# Designing a minibinder against a Streptomyces HEAT repeat protein

The target is a HEAT repeat protein from Streptomyces, or possibly one domain of it.

Target sequence: MPHDPSKTWLDALALLERDEAHLRLGAIAVMKRLTADNKDLVAPSAEVLQRALHQWEKDEPDLHQDVQTAAKELVATLTGQDPQQPGGPGRSS

Starting binder: MSRRERRRAQRRRALRRAAEIAQMPEELLAIAINVMKRLARGEPLDELERIARREIRRVMGDGPEAAEAIEVVSDFLEVVEEARQQ

Folding the sequences together gives this model.
């Protein structure tokens, strides 16, 4: 494969850290695609997005609802794609 | 139109284009995110649009699908640049 998804993922992370909502939306869309194609990126992407969501909810919750919605939907997808324990666990509730 | 409404409309446009970018073939996706990152770092919009056009044409040729992809990426970059000027 001449393509390196790790580089694309790092570029998306750089955009997620910017203050501009539009760049964050682009980053989230790309991360959604990259995590669908690359399982190794699922867990680290979920962790990064959850961190970003906590910070954004603190800083500008009113102006970033579409960014927050997109990120929350992706986190939900990523955590559902990495379900732990069909057999053991307490359900988290 | 208020400043808040303008920013909201620009964000809605950006969301639409980002969804279209995410559906692109892998080589185009890599081009798009690379030029977005370079715009974020301060490289000039007109240079990045030229680069995106060249690279998309290299991958897809000159047909209507290439023209559409160029428009989607360019429009996204333009929305980001407009928002920065506010």
């Amino acid at each position: 494969m001449p393509h390196d998804p790790s580089k694309t993922w790092l570029d998306a992370l750089a955009l997620l850290e910017r203050d501009e909502a539009h760049l964050r939306l682009g980053a989230i869309a790309v991360m959604k695609r990259l995590t669908a194609d690359n399982k190794d990126l699922v867990a680290p992407s979920a962790e990064v997005l959850q961190r970003a969501l906590h910070q954004w909810e603190k800083d500008e919750p009113d102006l970033h609802q579409d960014v927050q919605t997109a990120a929350k939907e992706l986190v939900a997808t990523l955590t559902g794609q990495d379900p732990q324990q069909p057999g053991g666990p307490g359900r988290s509730s | 139109m208020s400043r808040r409404e303008r920013r909201r409309a620009q964000r809605r446009r950006a969301l639409r284009r980002a969804a279209e970018i995410a559906q692109m073939p892998e080589e185009l996706l890599a081009i798009a995110i690379n030029v977005m990152k370079r715009l974020a770092r301060g490289e000039p919009l007109d240079e990045l649009e030229r680069i995106a056009r060249r690279e998309i044409r290299r991958v897809m040729g000159d047909g209507p699908e290439a023209a559409e992809a160029i428009e989607v990426v360019s429009d996204f970059l333009e929305v980001v640049e407009e928002a920065r000027q506010q």

However plausible they look, the structures and binding effects here are computed, not measured.

1. The binder's Ile33, on helix 2, sits against the target's Thr8, Asp11, Ala12, Leu15 and Val30, while its Ala18 and Ala83 only graze the target. Do methionine in place of Ala18, arginine in place of Ile33 and asparagine in place of Ala83 push affinity up or down? Prediction: far down. The mutant cannot be placed reliably on the target. A long, charged arginine probably suits isoleucine's largely nonpolar patch poorly, though the other mutations may contribute.

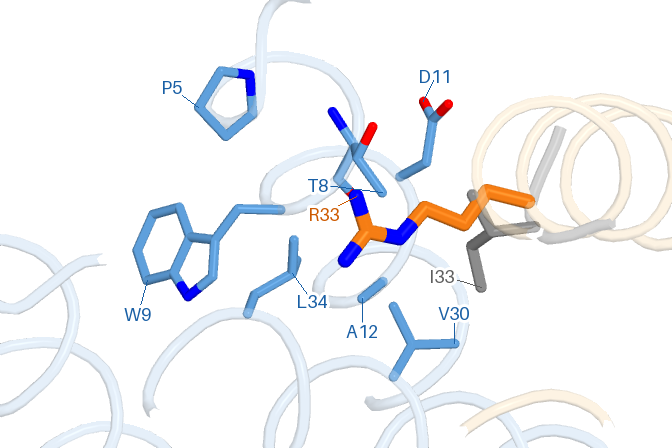
Arginine in place of Ile33, overlaid on the earlier pose near the target's Thr8, Asp11, Ala12 and Val30, with the old side chain gray, the new one orange and target residues blue. These views use one predicted model apiece and draw its polar contacts as dashes; the discussion ignores those that don't recur across predictions.

2. The binder's Val35 (helix 2) and Ala67 (helix 4) make no lasting target contact. What is the effect on binding of threonine in place of Val35 and aspartate in place of Ala67? Prediction: positive, and this mutant becomes the current lead. Neither new residue engages the target. Elsewhere, the binder's Met36 and Phe76 reach the target's Gly26, and its Glu26 hydrogen-bonds to the target's Asn38, while its Arg11 loses some packing. The benefit looks indirect, and the contacts don't reveal its source.

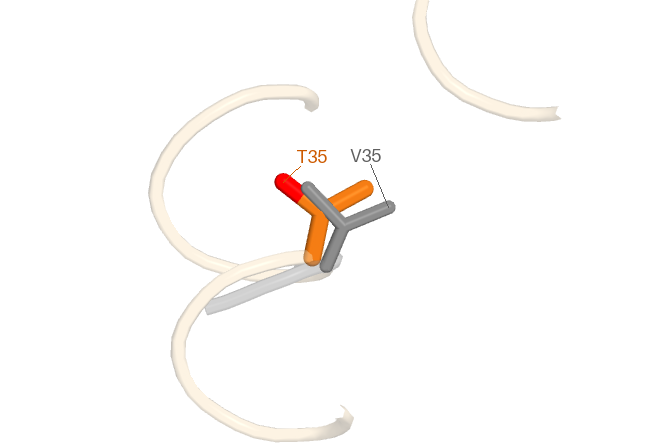
Threonine in place of Val35, with no target residue near enough to draw.

3. On helix 1, the binder's Arg11 hydrogen-bonds to the target's His64 and forms a salt bridge with Asp66. The binder's Met36 rests on the target's Leu15 and Gly26. What follows from lysine in place of Arg11 and isoleucine in place of Met36? Prediction: decline, a steep one. Lysine holds neither polar link, and isoleucine keeps only the target's Leu15. Both are shorter than what they replace, so lost reach may be the problem.

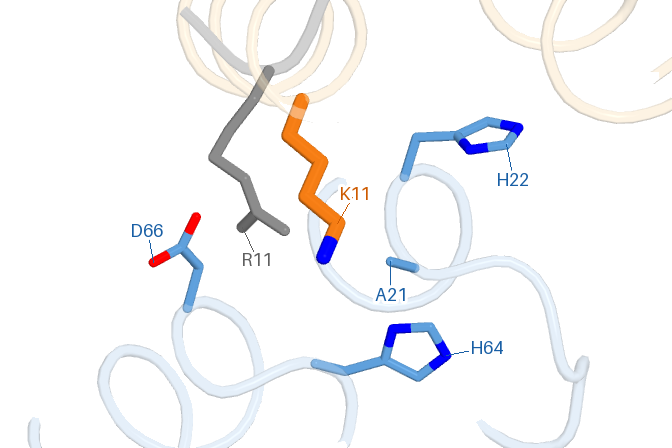
Lysine in place of Arg11, with the target's Ala21, His22, His64 and Asp66.

4. Besides Arg11 with its salt bridge, helix 1 carries Gln10, which skims the target's His22, and Gln23, whose backbone hydrogen-bonds to the target's Arg33. With glutamate in place of Gln10, lysine in place of Arg11 and valine in place of Gln23, is binding tightened or loosened? Prediction: much loosened, by the look of it. Glutamate stays peripheral, the backbone bond disappears, and lysine again misses the target's Asp66 salt bridge. Positive charge alone seems insufficient there, although lysine is never tested by itself.

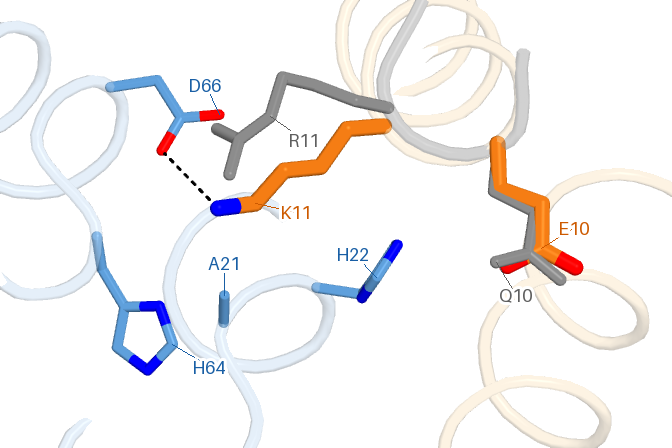
Lysine in place of Arg11 and glutamate in place of Gln10, with the target's Ala21, His22, His64 and Asp66.

5. The binder's Ala14 meets the target's His22, and its Leu29 lies against the target's Val30 and Arg33. Would you expect tyrosine in place of Ala14 and tryptophan in place of Leu29 to raise or lower affinity? Prediction: lower it sharply. No dependable binding arrangement emerges. Both positions already touch the target, so large rings may simply not fit.

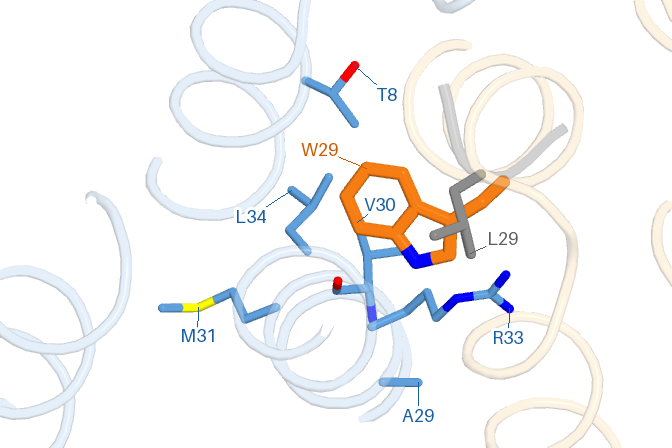
Tryptophan in place of Leu29, overlaid on the earlier pose near the target's Val30, Arg33 and Leu34.

6. The binder's Glu26, early in helix 2, hydrogen-bonds to the target's Asn38 but lies near the similarly negative Asp37. What does glutamine in place of Glu26 do for binding? Prediction: little either way, so the current lead stays. Glutamine settles against the target's His3 without the hydrogen bond. Relief from repulsion and new packing may roughly offset what is lost.

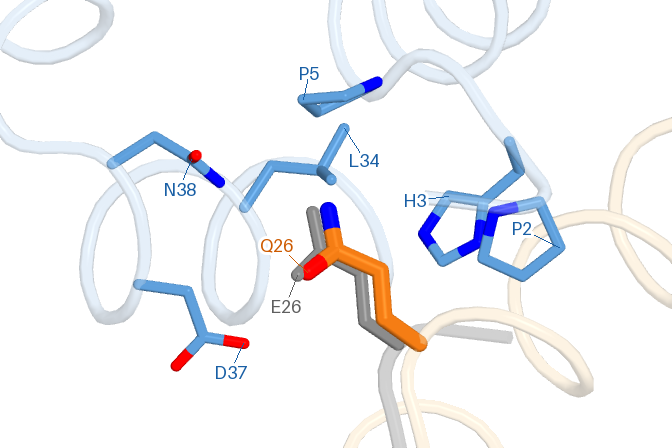
Glutamine in place of Glu26, with the target's His3, Leu34, Asp37 and Asn38.

7. Late in helix 2, the binder's Ala40 nestles against the target's Arg18 and hydrogen-bonds to it through the backbone. How would you sum up valine in place of Ala40? Prediction: a large decline. Valine touches the target's Leu15 and Leu23 instead, and the distant salt bridge from the binder's Arg11 also goes. The branched side chain probably prevents the close approach that the backbone bond needs.

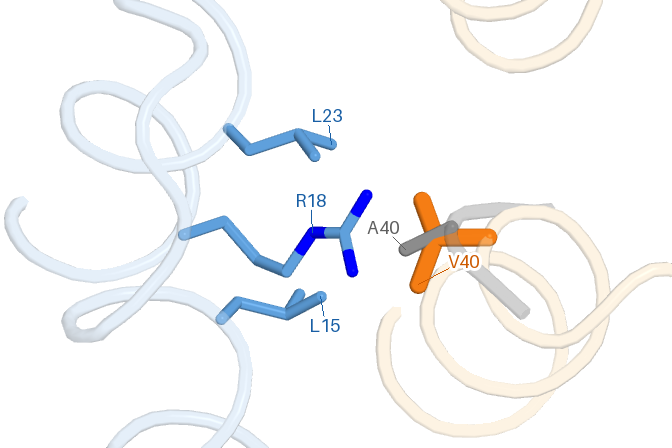
Valine in place of Ala40, with the target's Leu15, Arg18 and Leu23.

8. The binder's Ala14 presents just a methyl group to the target's His22. Does leucine in place of Ala14 tighten or loosen binding? Prediction: it appears to loosen it greatly. Leucine keeps that contact and adds the target's Leu25, so the contacts don't explain the drop. Crowding is one possibility, which would also fit the tyrosine in mutant 5.

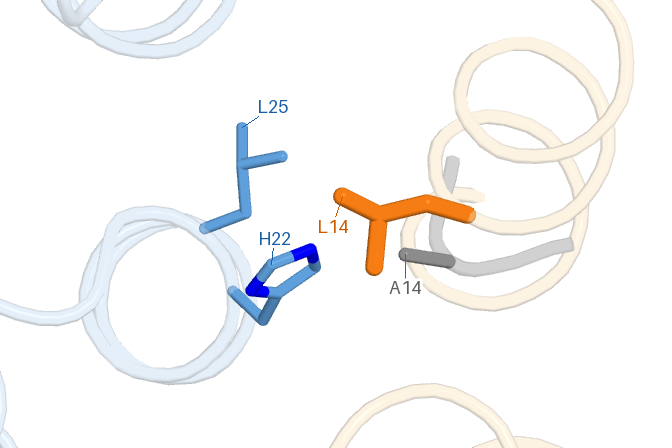
Leucine in place of Ala14, with the target's His22 and Leu25.

9. The binder's Ile21, on helix 1, only brushes the target's Val30. Which way does valine in place of Ile21 move affinity? Prediction: a long way down. The complex no longer takes a trustworthy shape. So faint a contact hardly accounts for this, but isoleucine's extra carbon may help hold the binder's own helices in position.

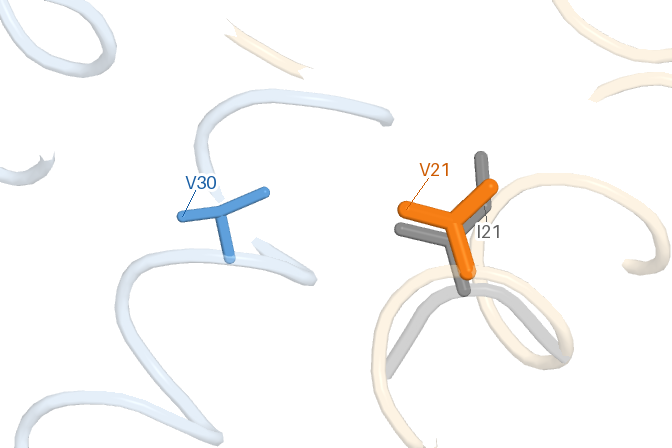
Valine in place of Ile21, with the target's Val30.

10. The binder's Leu15 leans on the target's Leu25 and Asp66, its Asn34 skims the target's Asp11, and its Phe76 covers the target's Gly26. What is the effect of alanine in place of Leu15, glycine in place of Asn34 and histidine in place of Phe76? Prediction: strongly negative. Alanine scarcely reaches the target, glycine remains marginal and histidine makes no steady contact. Lost nonpolar packing is a likely cause, and glycine may also weaken helix 2.

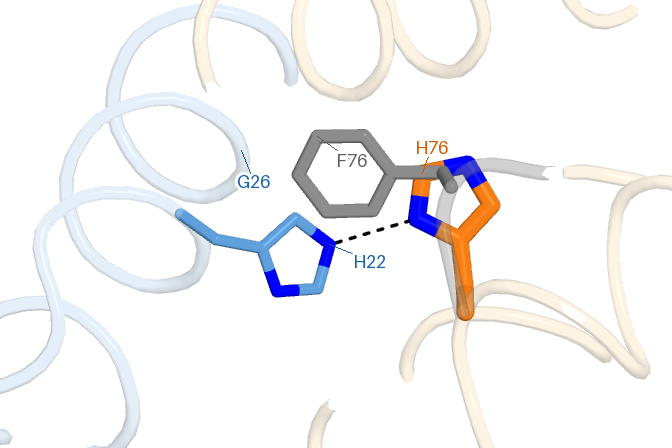
Histidine in place of Phe76, with the target's His22 and Gly26.

11. Near the end of helix 1, the binder's Ala22 touches the target's Ala29 and makes a backbone hydrogen bond to Arg33. What is the binding consequence of serine in place of Ala22? Prediction: improvement, making this the current lead. Serine gives up the backbone bond but contacts the target's Lys32 as well as Ala29. The binder's Ile21 now reaches the target's Ala29, and its Leu29 the target's Leu34. A small polar side chain seems to allow closer seating beside these charged residues.

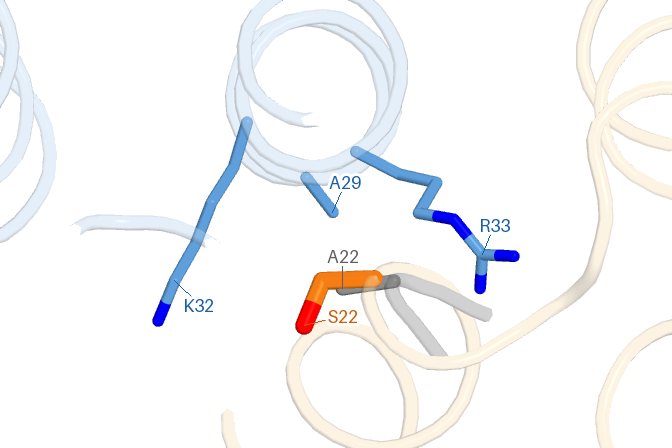
Serine in place of Ala22, with the target's Ala29, Lys32 and Arg33.

12. One turn from Ile33 and its patch around the target's Ala12, Leu15 and Val30, the binder's Lys37 forms a salt bridge with the target's Asp11. With tyrosine in place of Ile33 and arginine in place of Lys37, is binding tighter or looser? Prediction: far looser, apparently. No convincing complex forms. Arginine preserves the charge, so suspicion falls on tyrosine's bulk, though the two are not tested separately.

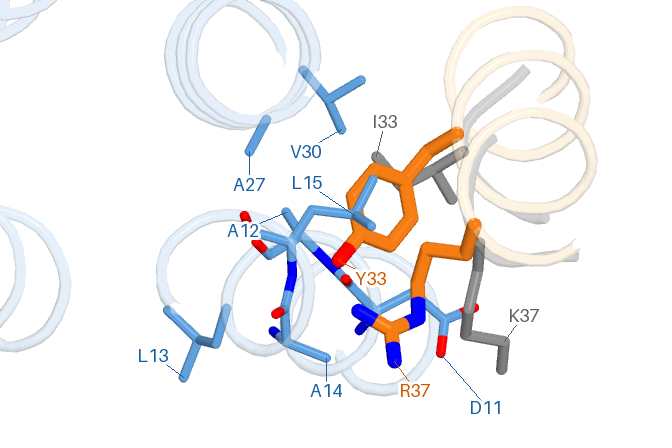
Tyrosine in place of Ile33 and arginine in place of Lys37, overlaid on the earlier pose near the target's Asp11, Ala12, Leu15 and Val30.

13. The binder's Leu15 adjoins the target's Leu25 and Asp66, and its Ala40 sits close to the target's Arg18. Do tryptophan in place of Leu15 and tyrosine in place of Ala40 send affinity up or down? Prediction: steeply down. The mutant's position on the target is uncertain. If even valine crowds position 40, tyrosine probably does too, and tryptophan may add to the strain.

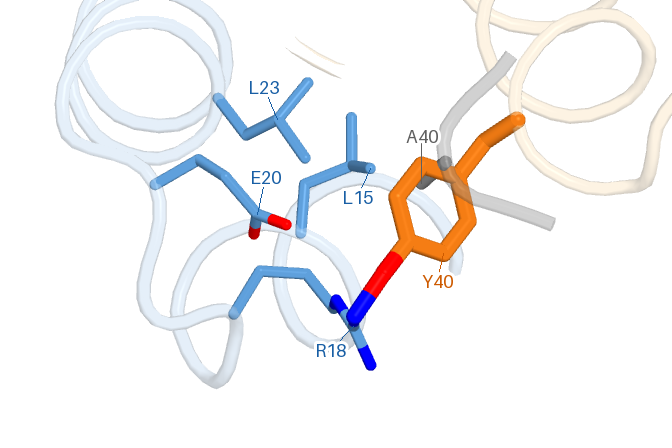
Tyrosine in place of Ala40, with the target's Leu15, Arg18, Glu20 and Leu23.

14. In the current lead, Glu26 hydrogen-bonds to the target's His3 and Asn38 and lies against Leu34 and Asp37. What is the effect of leucine in place of Glu26? Prediction: very negative. Leucine only grazes the target's Leu34 and Asp37, and the contacts gained with the binder's Ser22 vanish. In this setting, it apparently surrenders the hydrogen bonds without packing well enough to compensate.

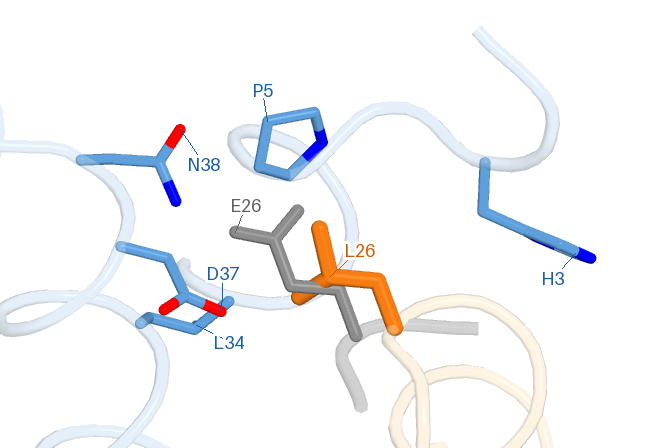
Leucine in place of Glu26, with the target's His3, Leu34, Asp37 and Asn38.

15. The binder's Ser22 touches the target's Ala29 and Lys32, its Met36 the target's Leu15 and Gly26, and its Val80 the target's His22 and Leu23. What word describes binding with glutamate in place of Ser22, tyrosine in place of Met36 and glutamine in place of Val80? Prediction: decline, and a severe one. No credible docking is found. All three side chains grow, so crowding could outweigh any attraction between glutamate and the target's Lys32.

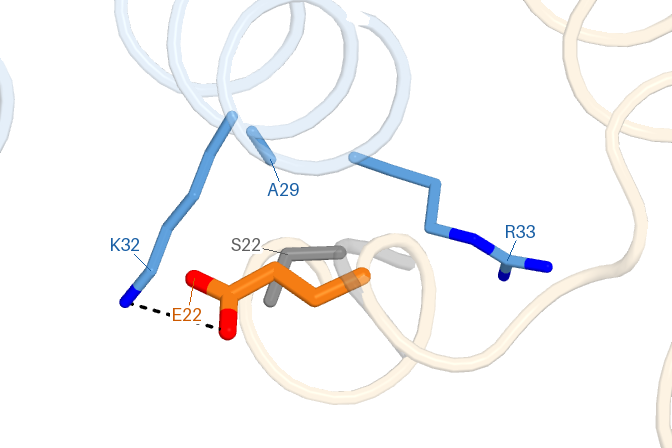
Glutamate in place of Ser22, with the target's Ala29, Lys32 and Arg33.

16. On helix 4, the binder's Phe76 and Val80 together cover the target's His22, Leu23 and Gly26. Does glutamine in place of both Phe76 and Val80 tighten or loosen binding? Prediction: considerably loosened, it seems. The binder's Gln80 keeps valine's contacts, but its Gln76 leaves the target's Gly26 and hardly reaches His22. As in mutant 10, losing phenylalanine's broad nonpolar face may matter, since glycine leaves room for a ring to lie close.

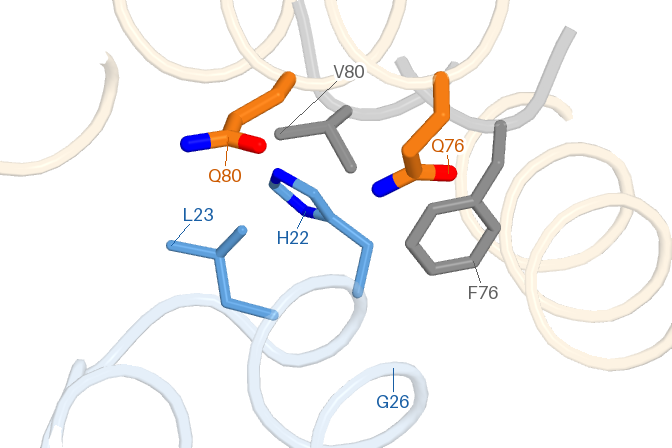
Glutamine in place of both Val80 and Phe76, with the target's His22, Leu23 and Gly26.

17. The binder's Glu26 bonds to the target's His3 and Asn38, its Leu29 rests on the target's Val30, Arg33 and Leu34, and its Val80 meets the target's His22 and Leu23. Where do arginine in place of both Glu26 and Leu29, and methionine in place of Val80, take affinity? Prediction: far down. The binder docks differently, with its Arg26 disengaged, its Arg29 paired with the target's Asp4, and its Met80 against the target's Trp9, Pro44 and Val48. Positive charge near the target's Arg33 plausibly disfavors the original site.

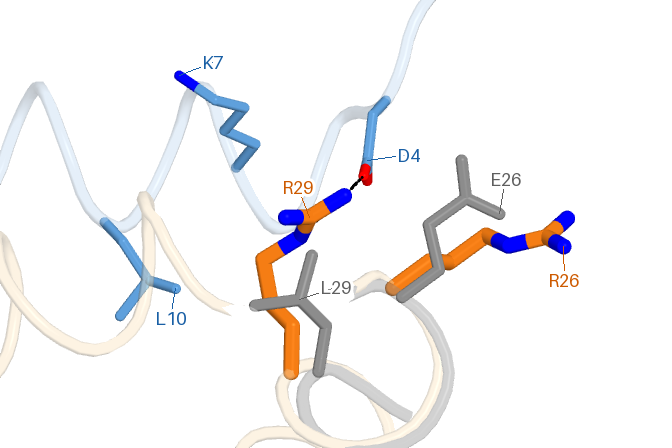
Arginine in place of Leu29 and Glu26, with the old binder overlaid on the new pose beside the target's Asp4, Lys7 and Leu10.

18. The binder's Gln10 skims the target's His22, its Leu15 contacts the target's Leu25 and Asp66, and its Ala40 bonds to the target's Arg18. What is the effect of threonine in place of Gln10, tyrosine in place of Leu15 and valine in place of Ala40? Prediction: heavily negative. Threonine loses touch, and tyrosine keeps only the target's Leu25. Valine contacts the target's Leu15, Arg18 and Leu23 but again lacks the backbone bond. Given mutant 7, it could account for much of the loss.

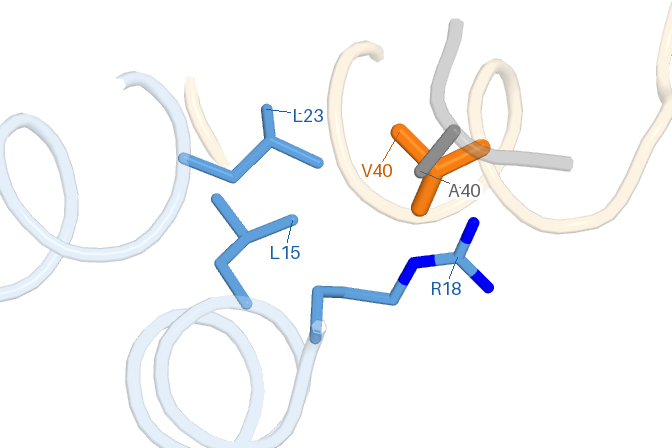
Valine in place of Ala40, with the target's Leu15, Arg18 and Leu23.

19. Near Glu26 and its bonds to the target's His3 and Asn38, the binder's Ala30 just brushes the target's His3 and Thr8. The binder's Val80 sits on the target's His22 and Leu23. What results from leucine in place of Glu26, proline in place of Ala30 and threonine in place of Val80? Prediction: improvement, and a new current lead. Leucine now fits against the target's His3 and Leu34, proline joins it at His3, and threonine retains valine's contacts. Since leucine alone fares badly, its companions evidently matter. Proline may reshape the start of helix 2 so that leucine can pack, but threonine's share cannot be separated out.

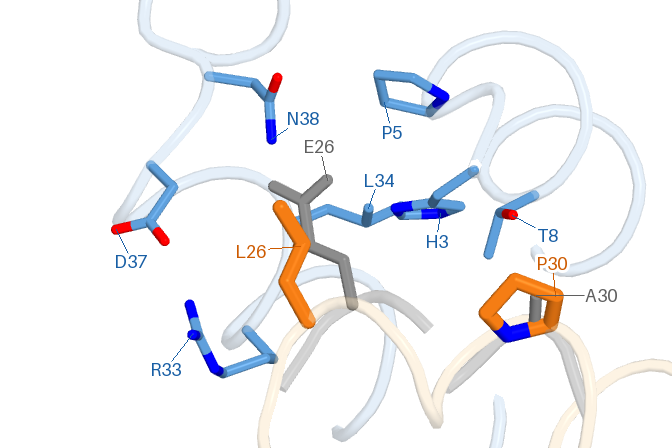
Leucine in place of Glu26 and proline in place of Ala30, with the target's His3, Thr8, Leu34 and Asp37.

Mutant 19 is the best design overall, with a confidently modelled interface and far better predicted binding than the start. It carries Ser22, Leu26, Pro30, Thr35, Asp67 and Thr80.

Final binder: MSRRERRRAQRRRALRRAAEISQMPLELLPIAINTMKRLARGEPLDELERIARREIRRVMGDGPEADEAIEVVSDFLEVTEEARQQ

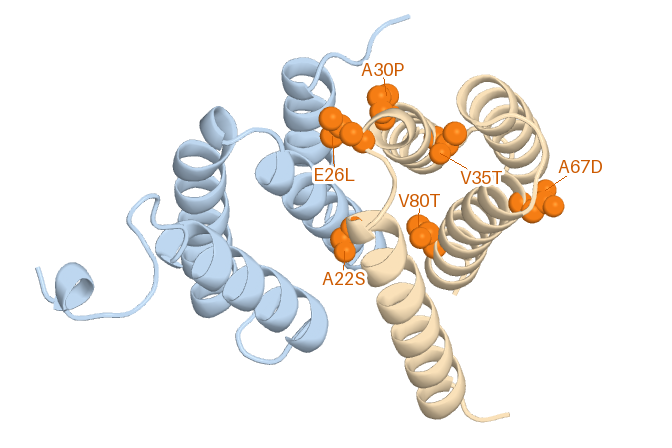
The final complex, with the target pale blue, the binder pale orange and the side chains that differ from the start as orange spheres.

What does this target want? The predictions favor a center of medium-sized nonpolar side chains on the binder's helix 2, with Leu29, Ile33 and Met36 covering the surface around the target's Leu15, Gly26, Val30 and Leu34. On either side, they favor the binder's Leu15 against the target's Leu25, an intact Ile21, and Phe76 over the target's Gly26. Salt bridges join the binder's Arg11 to the target's Asp66 and its Lys37 to the target's Asp11.

Close approaches favor small binder residues: alanine at 14 and 40, serine at 22, and valine or threonine at 80. Leucine at 26 is favored only in the company of Pro30 and Thr80, and Thr35 and Asp67 help as a pair without touching the target.

The predictions argue most directly against enlarging the binder's Ala14 or Ala40 and trimming its Ile21. Combined mutants also warn against arginine or large rings in the center of helix 2, lysine at 11, and polar replacements for Phe76.